Interviewer: What is the target, and where does the binder sit?

Designer: It is a flavodoxin from a Gammaproteobacteria bacterium. A 68-residue helical minibinder covers its last helix and nearby loops, a hydrophobic patch with a charged rim. Every structure and outcome here is a computed prediction, untested by experiment.

Interviewer: The target sequence is: MKRLVMIYHSQSGRTEDIANSIIRGIGSEDLGIDFESCRALEAGCEQILRADGVIFGTPANFGYMSGILKDFFDRCFYGLEGKVDAMPYSIFVGASTDGVGAIESVRKICSGLRLKEVQEPLIIMRHVKEKEHKLCRDFGLAMAMGLETGIF

The starting binder is: MEEEEEEEAIERLARLAVRYYLRNGDIDILVAISELLVFNFGEEHGEDDVEFIKEAFIEKVEEVLEEQ

The predicted pose of the binder on its target:
């Protein structure tokens, strides 16, 4: 069936809370989606090569993605290049002041891999409270529903 | 995506979103799905098509609700 993978890094717990809420959203309905979450430090090409869609997650560090997520891309770019064209992806960011630079840094690499962005990026700039948890759950669920139904 | 395949996928998505909404009371999933559709199809169809895409999805949602 369709496989969805999340590859993310978290430093401060905010990005971890976002990731956990997205995961809860993905699992909140039995969609027949095979889901895997993997930390970027531990992930390799295989996680994406066997997937039908990917969610990337990072804190915003000085206007860029985390060094750990960048390390994943550095290790995997050439192993993925030419093998994942048009695979759906989306981005989430935990940010203190601004997440736009982190989003653009991920987009640049994903464009080089010819991945297809399929959701507006999720930026959470505050402590993850109930409103933010709901946004995160709906983000994950919408991605999973989109993948299951073949809209992308 | 072919226009016919697009319509079929939107209908499948509307059925799934409505089922989830009725089961869980989460109206905001319909909003999230509407925005997802706009993101994927709005740019291909131009500015006025954002409202068209949203209206098409809402019409399918209403059709599915009437079937219930």
């Amino acid at each position: 069936m369709k496989r969805l993978v999340m590859i993310y890094h978290s430093q401060s717990g905010r990005t971890e809370d976002i990731a956990n809420s997205i995961i809860r959203g993905i699992g909140s309905e039995d969609l027949g989606i095979d889901f895997e979450s993997c930390r970027a430090l531990e992930a390799g090409c295989e996680q994406i090569l066997r997937a039908d869609g990917v969610i990337f997650g990072t804190p915003a560090n000085f206007g860029y993605m985390s060094g750990i997520l960048k390390d994943f891309f550095d290790r995997c770019f050439y192993g993925l290049e030419g093998k994942v064209d048009a695979m759906p992806y989306s981005i989430f960011v935990g940010a203190s002041t601004d997440g736009v630079g982190a989003i653009e840094s991920v987009r640049k690499i994903c464009s080089g891999l010819r991945l297809k962005e399929v959701q507006e990026p999720l930026i959470i700039m505050r402590h993850v409270k109930e409103k933010e948890h709901k946004l995160c759950r709906d983000f994950g669920l919408a991605m999973a529903m989109g993948l299951e139904t073949g809209i992308f | 995506m072919e226009e016919e395949e697009e319509e079929e996928a939107i209908e499948r998505l509307a059925r799934l979103a409505v089922r989830y909404y009725l089961r869980n009371g989460d109206i905001d999933i319909l909003v999230a799905i509407s925005e997802l559709l706009v993101f994927n199809f709005g740019e291909e169809h131009g500015e006025d098509d954002v409202e068209f895409i949203k209206e098409a999805f809402i019409e399918k949602v209403e059709e599915v609700l009437e079937e219930q």

Mutations are always in the binder. What does Arg12Lys do?

Designer: Arg12, in helix 1, rests against target Thr149 and hydrogen-bonds to its backbone. Predicted binding is essentially unchanged, so arginine stays. Lysine keeps the packing without the hydrogen bond, suggesting that bond matters little.

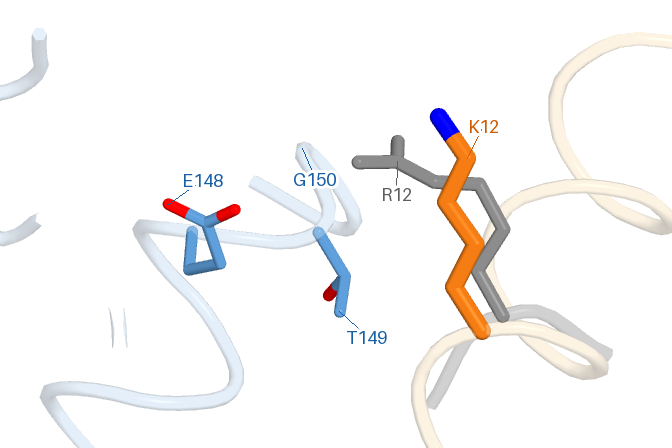
Arg12Lys near target Thr149, with the old side chain gray, the new one orange and target residues blue. Only one of the repeated predictions is pictured each time, with dashes for its possible hydrogen bonds; the text follows the consensus of the predictions, so the two can differ.

Interviewer: And Ala9Tyr, in the same helix?

Designer: Ala9 touches target Ile151. The predicted effect is neutral, and alanine remains. Tyrosine also reaches target Gly150, while binder Leu13 replaces Met1 against Ile151, perhaps an even trade.

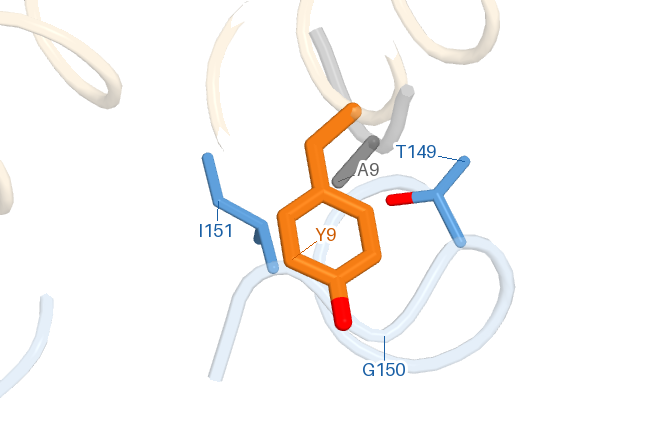
Ala9Tyr beside target Gly150 and Ile151.

Interviewer: What about Leu36Met, in helix 2?

Designer: Leu36 sits among target Gln119, Ala142 and Phe152. This mutant is predicted to improve binding and becomes the best design so far. Methionine has the same partners, and its flexibility may ease the fit. Binder Asn40 also gains target Phe152 and trades a backbone hydrogen bond with Val118 for one with Lys116.

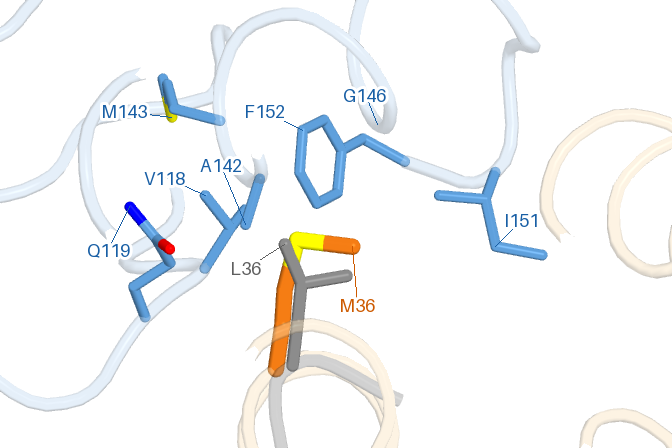
Leu36Met among target Gln119, Ala142 and Phe152.

Interviewer: With methionine against those residues, how does Met36Thr compare?

Designer: Predicted binding holds level, so Met36 stays. Threonine loses target Ala142 but hydrogen-bonds to Gln119, which may compensate.

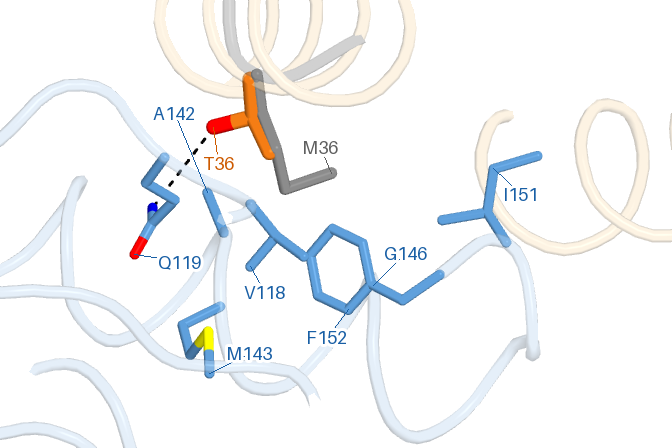
Met36Thr among target Gln119, Ala142 and Phe152.

Interviewer: Phe39Leu is a turn further along. What happens there?

Designer: Phe39 lies across the target loop from Glu117 to Glu120. The predicted effect is negative, and phenylalanine stays. Leucine reaches only Val118 and Gln119 there, so the ring's breadth probably matters.

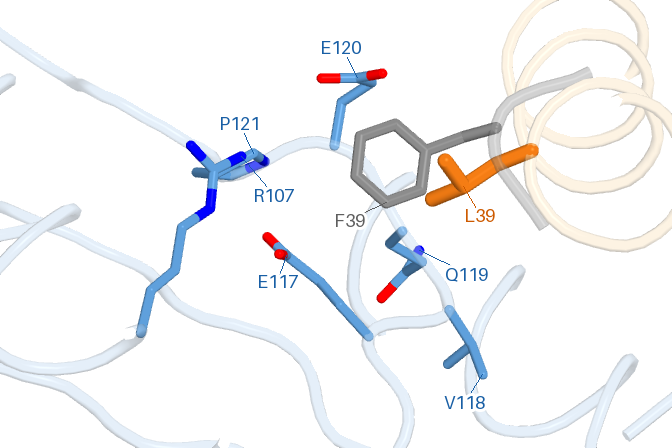
Phe39Leu beside target Glu117 through Pro121.

Interviewer: Suppose Ala9Thr, Ile10Glu, Asp28Asn and Met36His come together.

Designer: Ala9 touches target Ile151, which Ile10 grazes. Asp28 forms a salt bridge with target Lys134, and Met36 contacts target Gln119, Ala142 and Phe152. The set is predicted to impair binding severely and is dropped. No reliable bound arrangement emerges. Losing a charge pair while adding polarity at hydrophobic contacts could be responsible, but no single mutation can be blamed.

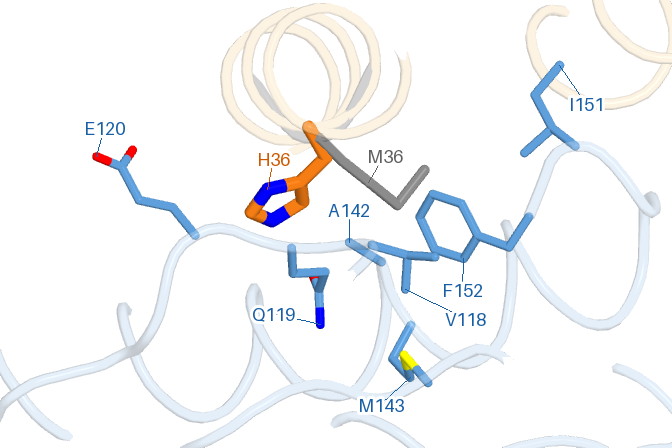
Met36His near target Gln119, Ala142 and Phe152.

Interviewer: And Met36Glu alone, at that same spot by target Phe152?

Designer: The predicted effect is strongly negative, so methionine remains. Glutamate keeps target Gln119 and Ala142 but loses Phe152. Since polar threonine is tolerated, the likely cost is burying a charge.

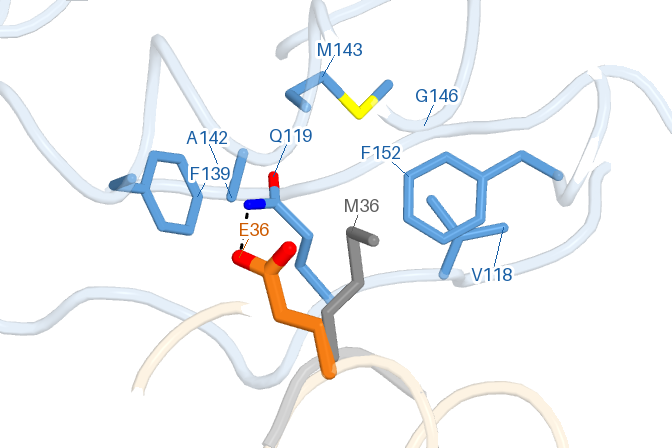
Met36Glu among target Gln119, Ala142 and Phe152.

Interviewer: What does Ile33Val do in helix 2?

Designer: Ile33 leans on target Ala142. Predicted binding hardly moves, and isoleucine stays. Valine makes the same contact, so the extra methyl group seems dispensable.

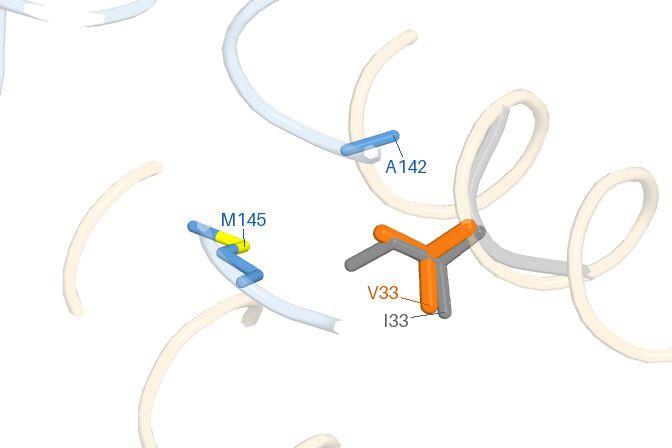
Ile33Val beside target Ala142 and Met145.

Interviewer: How about Arg12Ala, Asn40Ser, Phe41Tyr and Glu44Asn?

Designer: In the best design so far, Arg12 engages target Glu148 and Thr149, and Asn40 meets target Lys116, Val118 and Phe152. Phe41 touches target Ile151, and Glu44 pairs with Lys116. The predicted effect is neutral, and none is kept. Ala12 retains only Thr149 and Ser40 only Val118, while Tyr41 and Asn44 merely brush their partners. The lost salt bridges may be worth little because water competes for them.

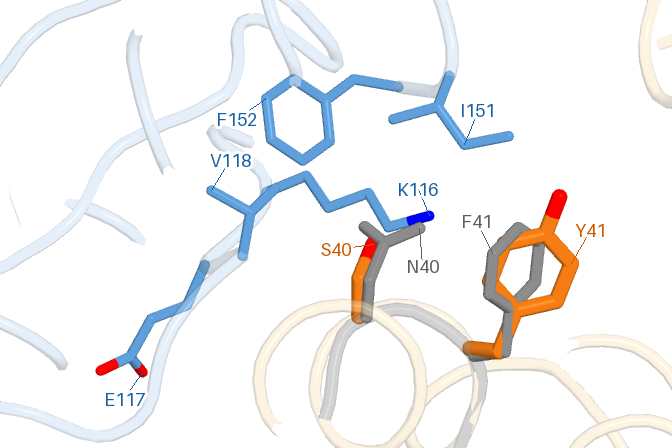
Asn40Ser and Phe41Tyr near target Val118, Ile151 and Phe152.

Interviewer: And Arg12Phe, Arg19Leu, Arg23His and Phe39Leu?

Designer: Arg12 pairs with target Glu148, Arg19 and Arg23 pair with target Glu29, and Phe39 covers the loop around target Val118. This mutant is predicted to impair binding greatly and is discarded. It cannot be placed with confidence. Phe39Leu is unfavorable alone, and removing arginines that face acidic residues may compound that.

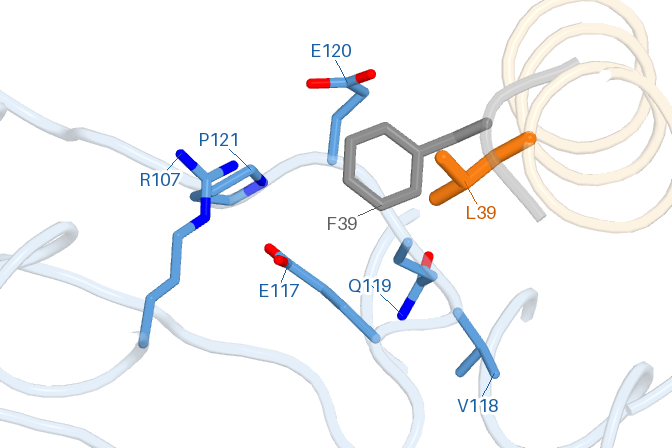
Phe39Leu near target Val118, Gln119 and Glu120.

Interviewer: What comes of Arg12Gly, Tyr20His, Ile27Glu and Glu43Lys?

Designer: Arg12 holds target Glu148 and Thr149, and Tyr20, also in helix 1, lies against target Glu29 and Leu141. Ile27 and Glu43 have no lasting contacts. The predicted effect is positive, making this the best design so far. His20 keeps tyrosine's partners and, along with binder Asn24, hydrogen-bonds to Glu29. Lys43 forms a salt bridge with target Glu117, Gly12 only skims Thr149, and Glu27 stays free. Better pairing with the acidic rim is a plausible cause, though no mutation is isolated.

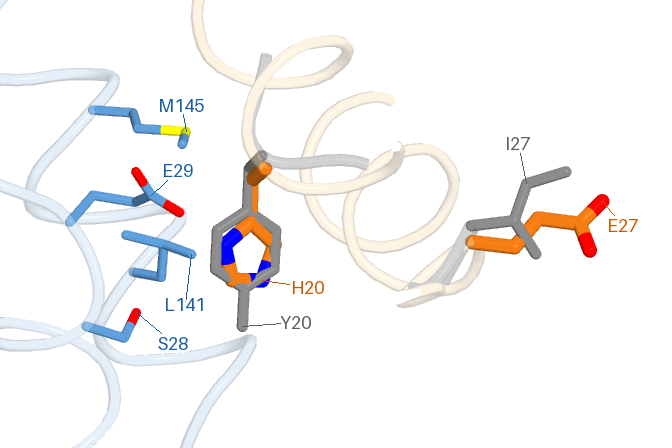
Tyr20His and Ile27Glu with target Glu29, Leu141 and Met145.

Interviewer: From there, what does Ile29Phe do?

Designer: Ile29, early in helix 2, contacts target Asp138, Leu141 and Ala142. No real change in binding is predicted, so isoleucine stays. The ring adds target Met145, perhaps offset because binder Asn24 loses its hydrogen bond and Asp28 its salt bridge.

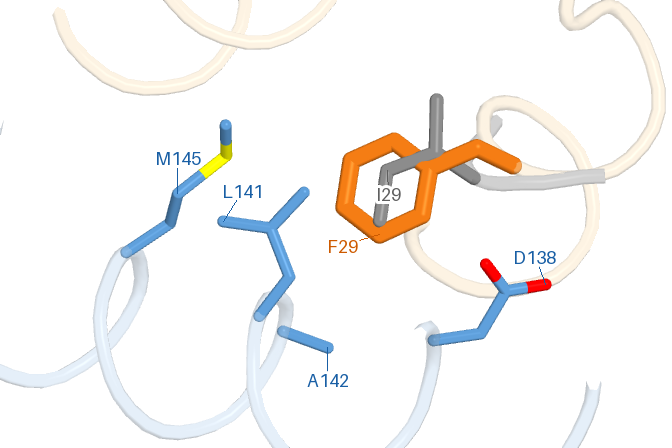
Ile29Phe against target Asp138, Leu141, Ala142 and Met145.

Interviewer: And Leu37Gly?

Designer: Leu37 presses on target Ile151. The mutation is predicted to impair binding and is rejected. Glycine loses that contact, and binder Ile29 and Asn40 shed packing too, possibly because glycine loosens helix 2.

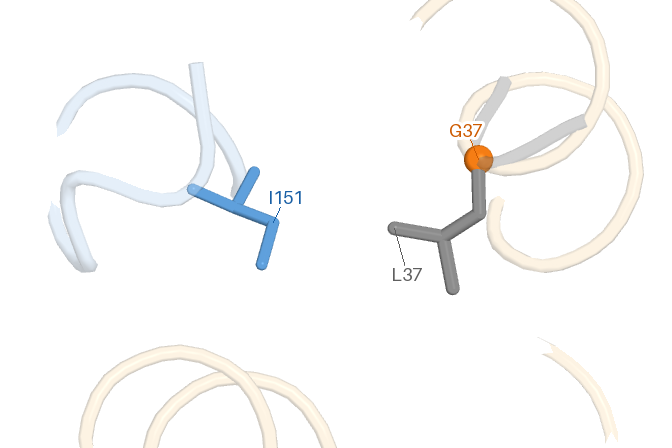
Leu37Gly beside target Ile151.

Interviewer: What of Asp28Glu, Ile29Phe, Val38Thr and Asn40Ser?

Designer: Asp28 pairs with target Lys134 but lies near the like-charged Asp138. Ile29 rests on that same target helix, Val38 has no steady partner, and Asn40 meets target Lys116, Val118 and Phe152. Predicted binding is about the same, so none carries forward. Glu28 keeps the salt bridge while avoiding Asp138, Phe29 adds target Met145, and Thr38 stays free. Ser40 retains only Val118, which may help cancel those gains.

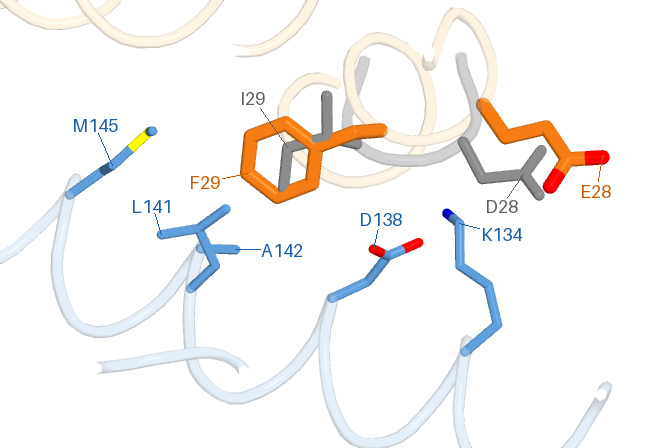
Ile29Phe and Asp28Glu near target Lys134, Asp138 and Met145.

Interviewer: How do Leu16Trp, Ile29His, Phe39Trp and Asn40Ile fare?

Designer: Leu16, in helix 1, touches target Leu31 and Met145. Ile29 sits by target Leu141, while Phe39 and Asn40 meet the loop around target Val118. The predicted effect is sharply negative, and the set is dropped. With no dependable model of the complex, crowding by the tryptophans is only a guess.

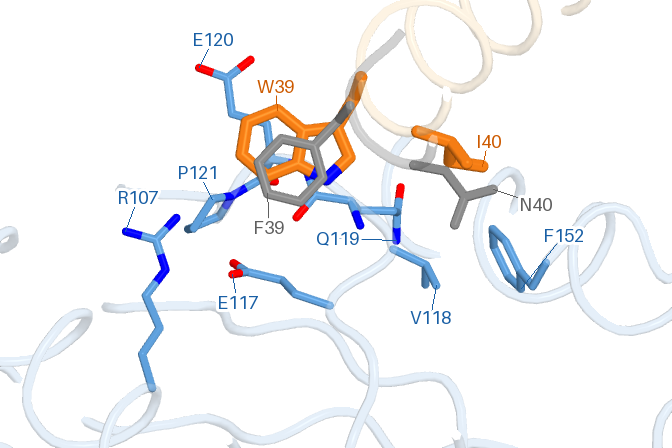
Phe39Trp and Asn40Ile near target Val118, Gln119 and Phe152.

Interviewer: And Asp28Glu, Ile29Phe, Phe41Tyr and Glu44His?

Designer: Asp28 and Ile29 again face target Lys134, Asp138, Leu141 and Ala142. Phe41 touches target Ile151, and Glu44 now just grazes target Lys116. Together they are predicted to improve binding, giving a new best design so far. Glu28 again avoids Asp138, Phe29 adds target Met145, and Tyr41 keeps Ile151. His44 lies against Lys116 and hydrogen-bonds to the backbone of target Glu117, while binder Phe39 gains target Pro121. The other three mutations appear in neutral mutants, which hints at His44, but the combination may be what counts.

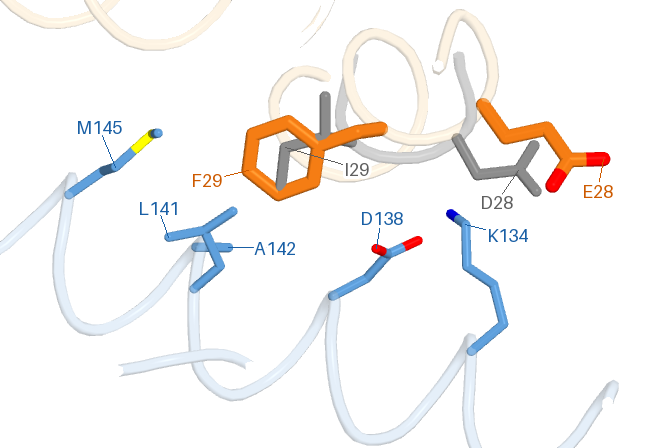
Ile29Phe and Asp28Glu beside target Lys134, Leu141 and Met145.

Interviewer: What about Met1Leu, Ala9Val, His20Val and Ile53Val?

Designer: Met1 and Ala9 touch target Ile151, which Ile53 brushes from helix 3, and His20 hydrogen-bonds to target Glu29. The predicted effect is negative, so none is kept. Val9 adds target Thr149, but Leu1 and Val53 disengage. Val20 still packs but cannot make that hydrogen bond, and binder Glu28 loses its salt bridge. These losses probably share the blame.

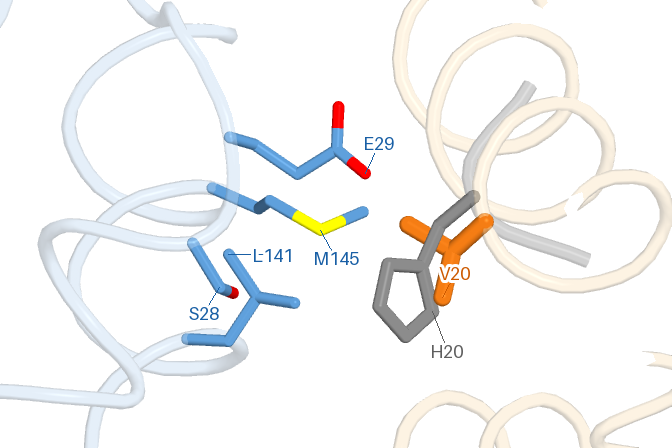
His20Val near target Glu29 and Leu141.

Interviewer: Which design is best overall?

Designer: It carries Arg12Gly, Tyr20His, Ile27Glu, Asp28Glu, Ile29Phe, Leu36Met, Phe41Tyr, Glu43Lys and Glu44His. It is predicted to bind far better than the starting binder, with a confidently modelled interface.

Its sequence is: MEEEEEEEAIEGLARLAVRHYLRNGDEEFLVAISEMLVFNYGKHHGEDDVEFIKEAFIEKVEEVLEEQ

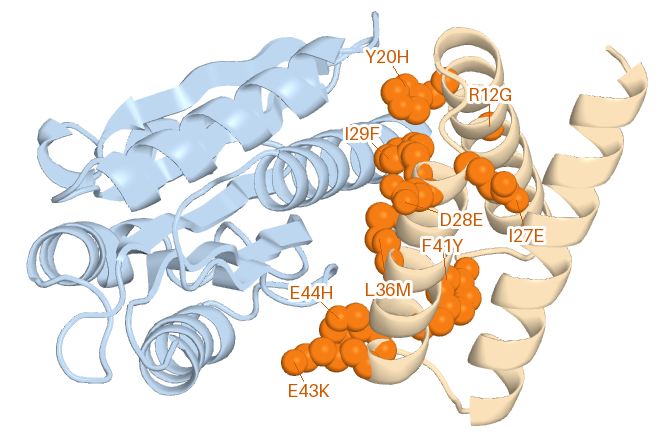
The final complex, with the target pale blue, the binder pale orange and the changed side chains as orange spheres.

Interviewer: So what does this target want from a binder?

Designer: The predictions favor a hydrophobic center: binder Leu13, Leu16, isoleucine or phenylalanine at 29, and isoleucine or valine at 33, against the target helix bearing Ala142 and Met145. Position 36 suits methionine or threonine, 39 a broad ring over the loop around target Val118, and 37 a leucine against target Ile151.

At the rim, they favor histidine at 20 and arginine at 23 facing target Glu29, an acid at 28 facing target Lys134, and lysine at 43 with histidine at 44 by target Glu117, though that evidence comes from combined mutations. Position 12 is tolerant. They argue against a negative charge at 36, glycine at 37, leucine at 39 and, less certainly, stripping away the polar partners of target Glu29.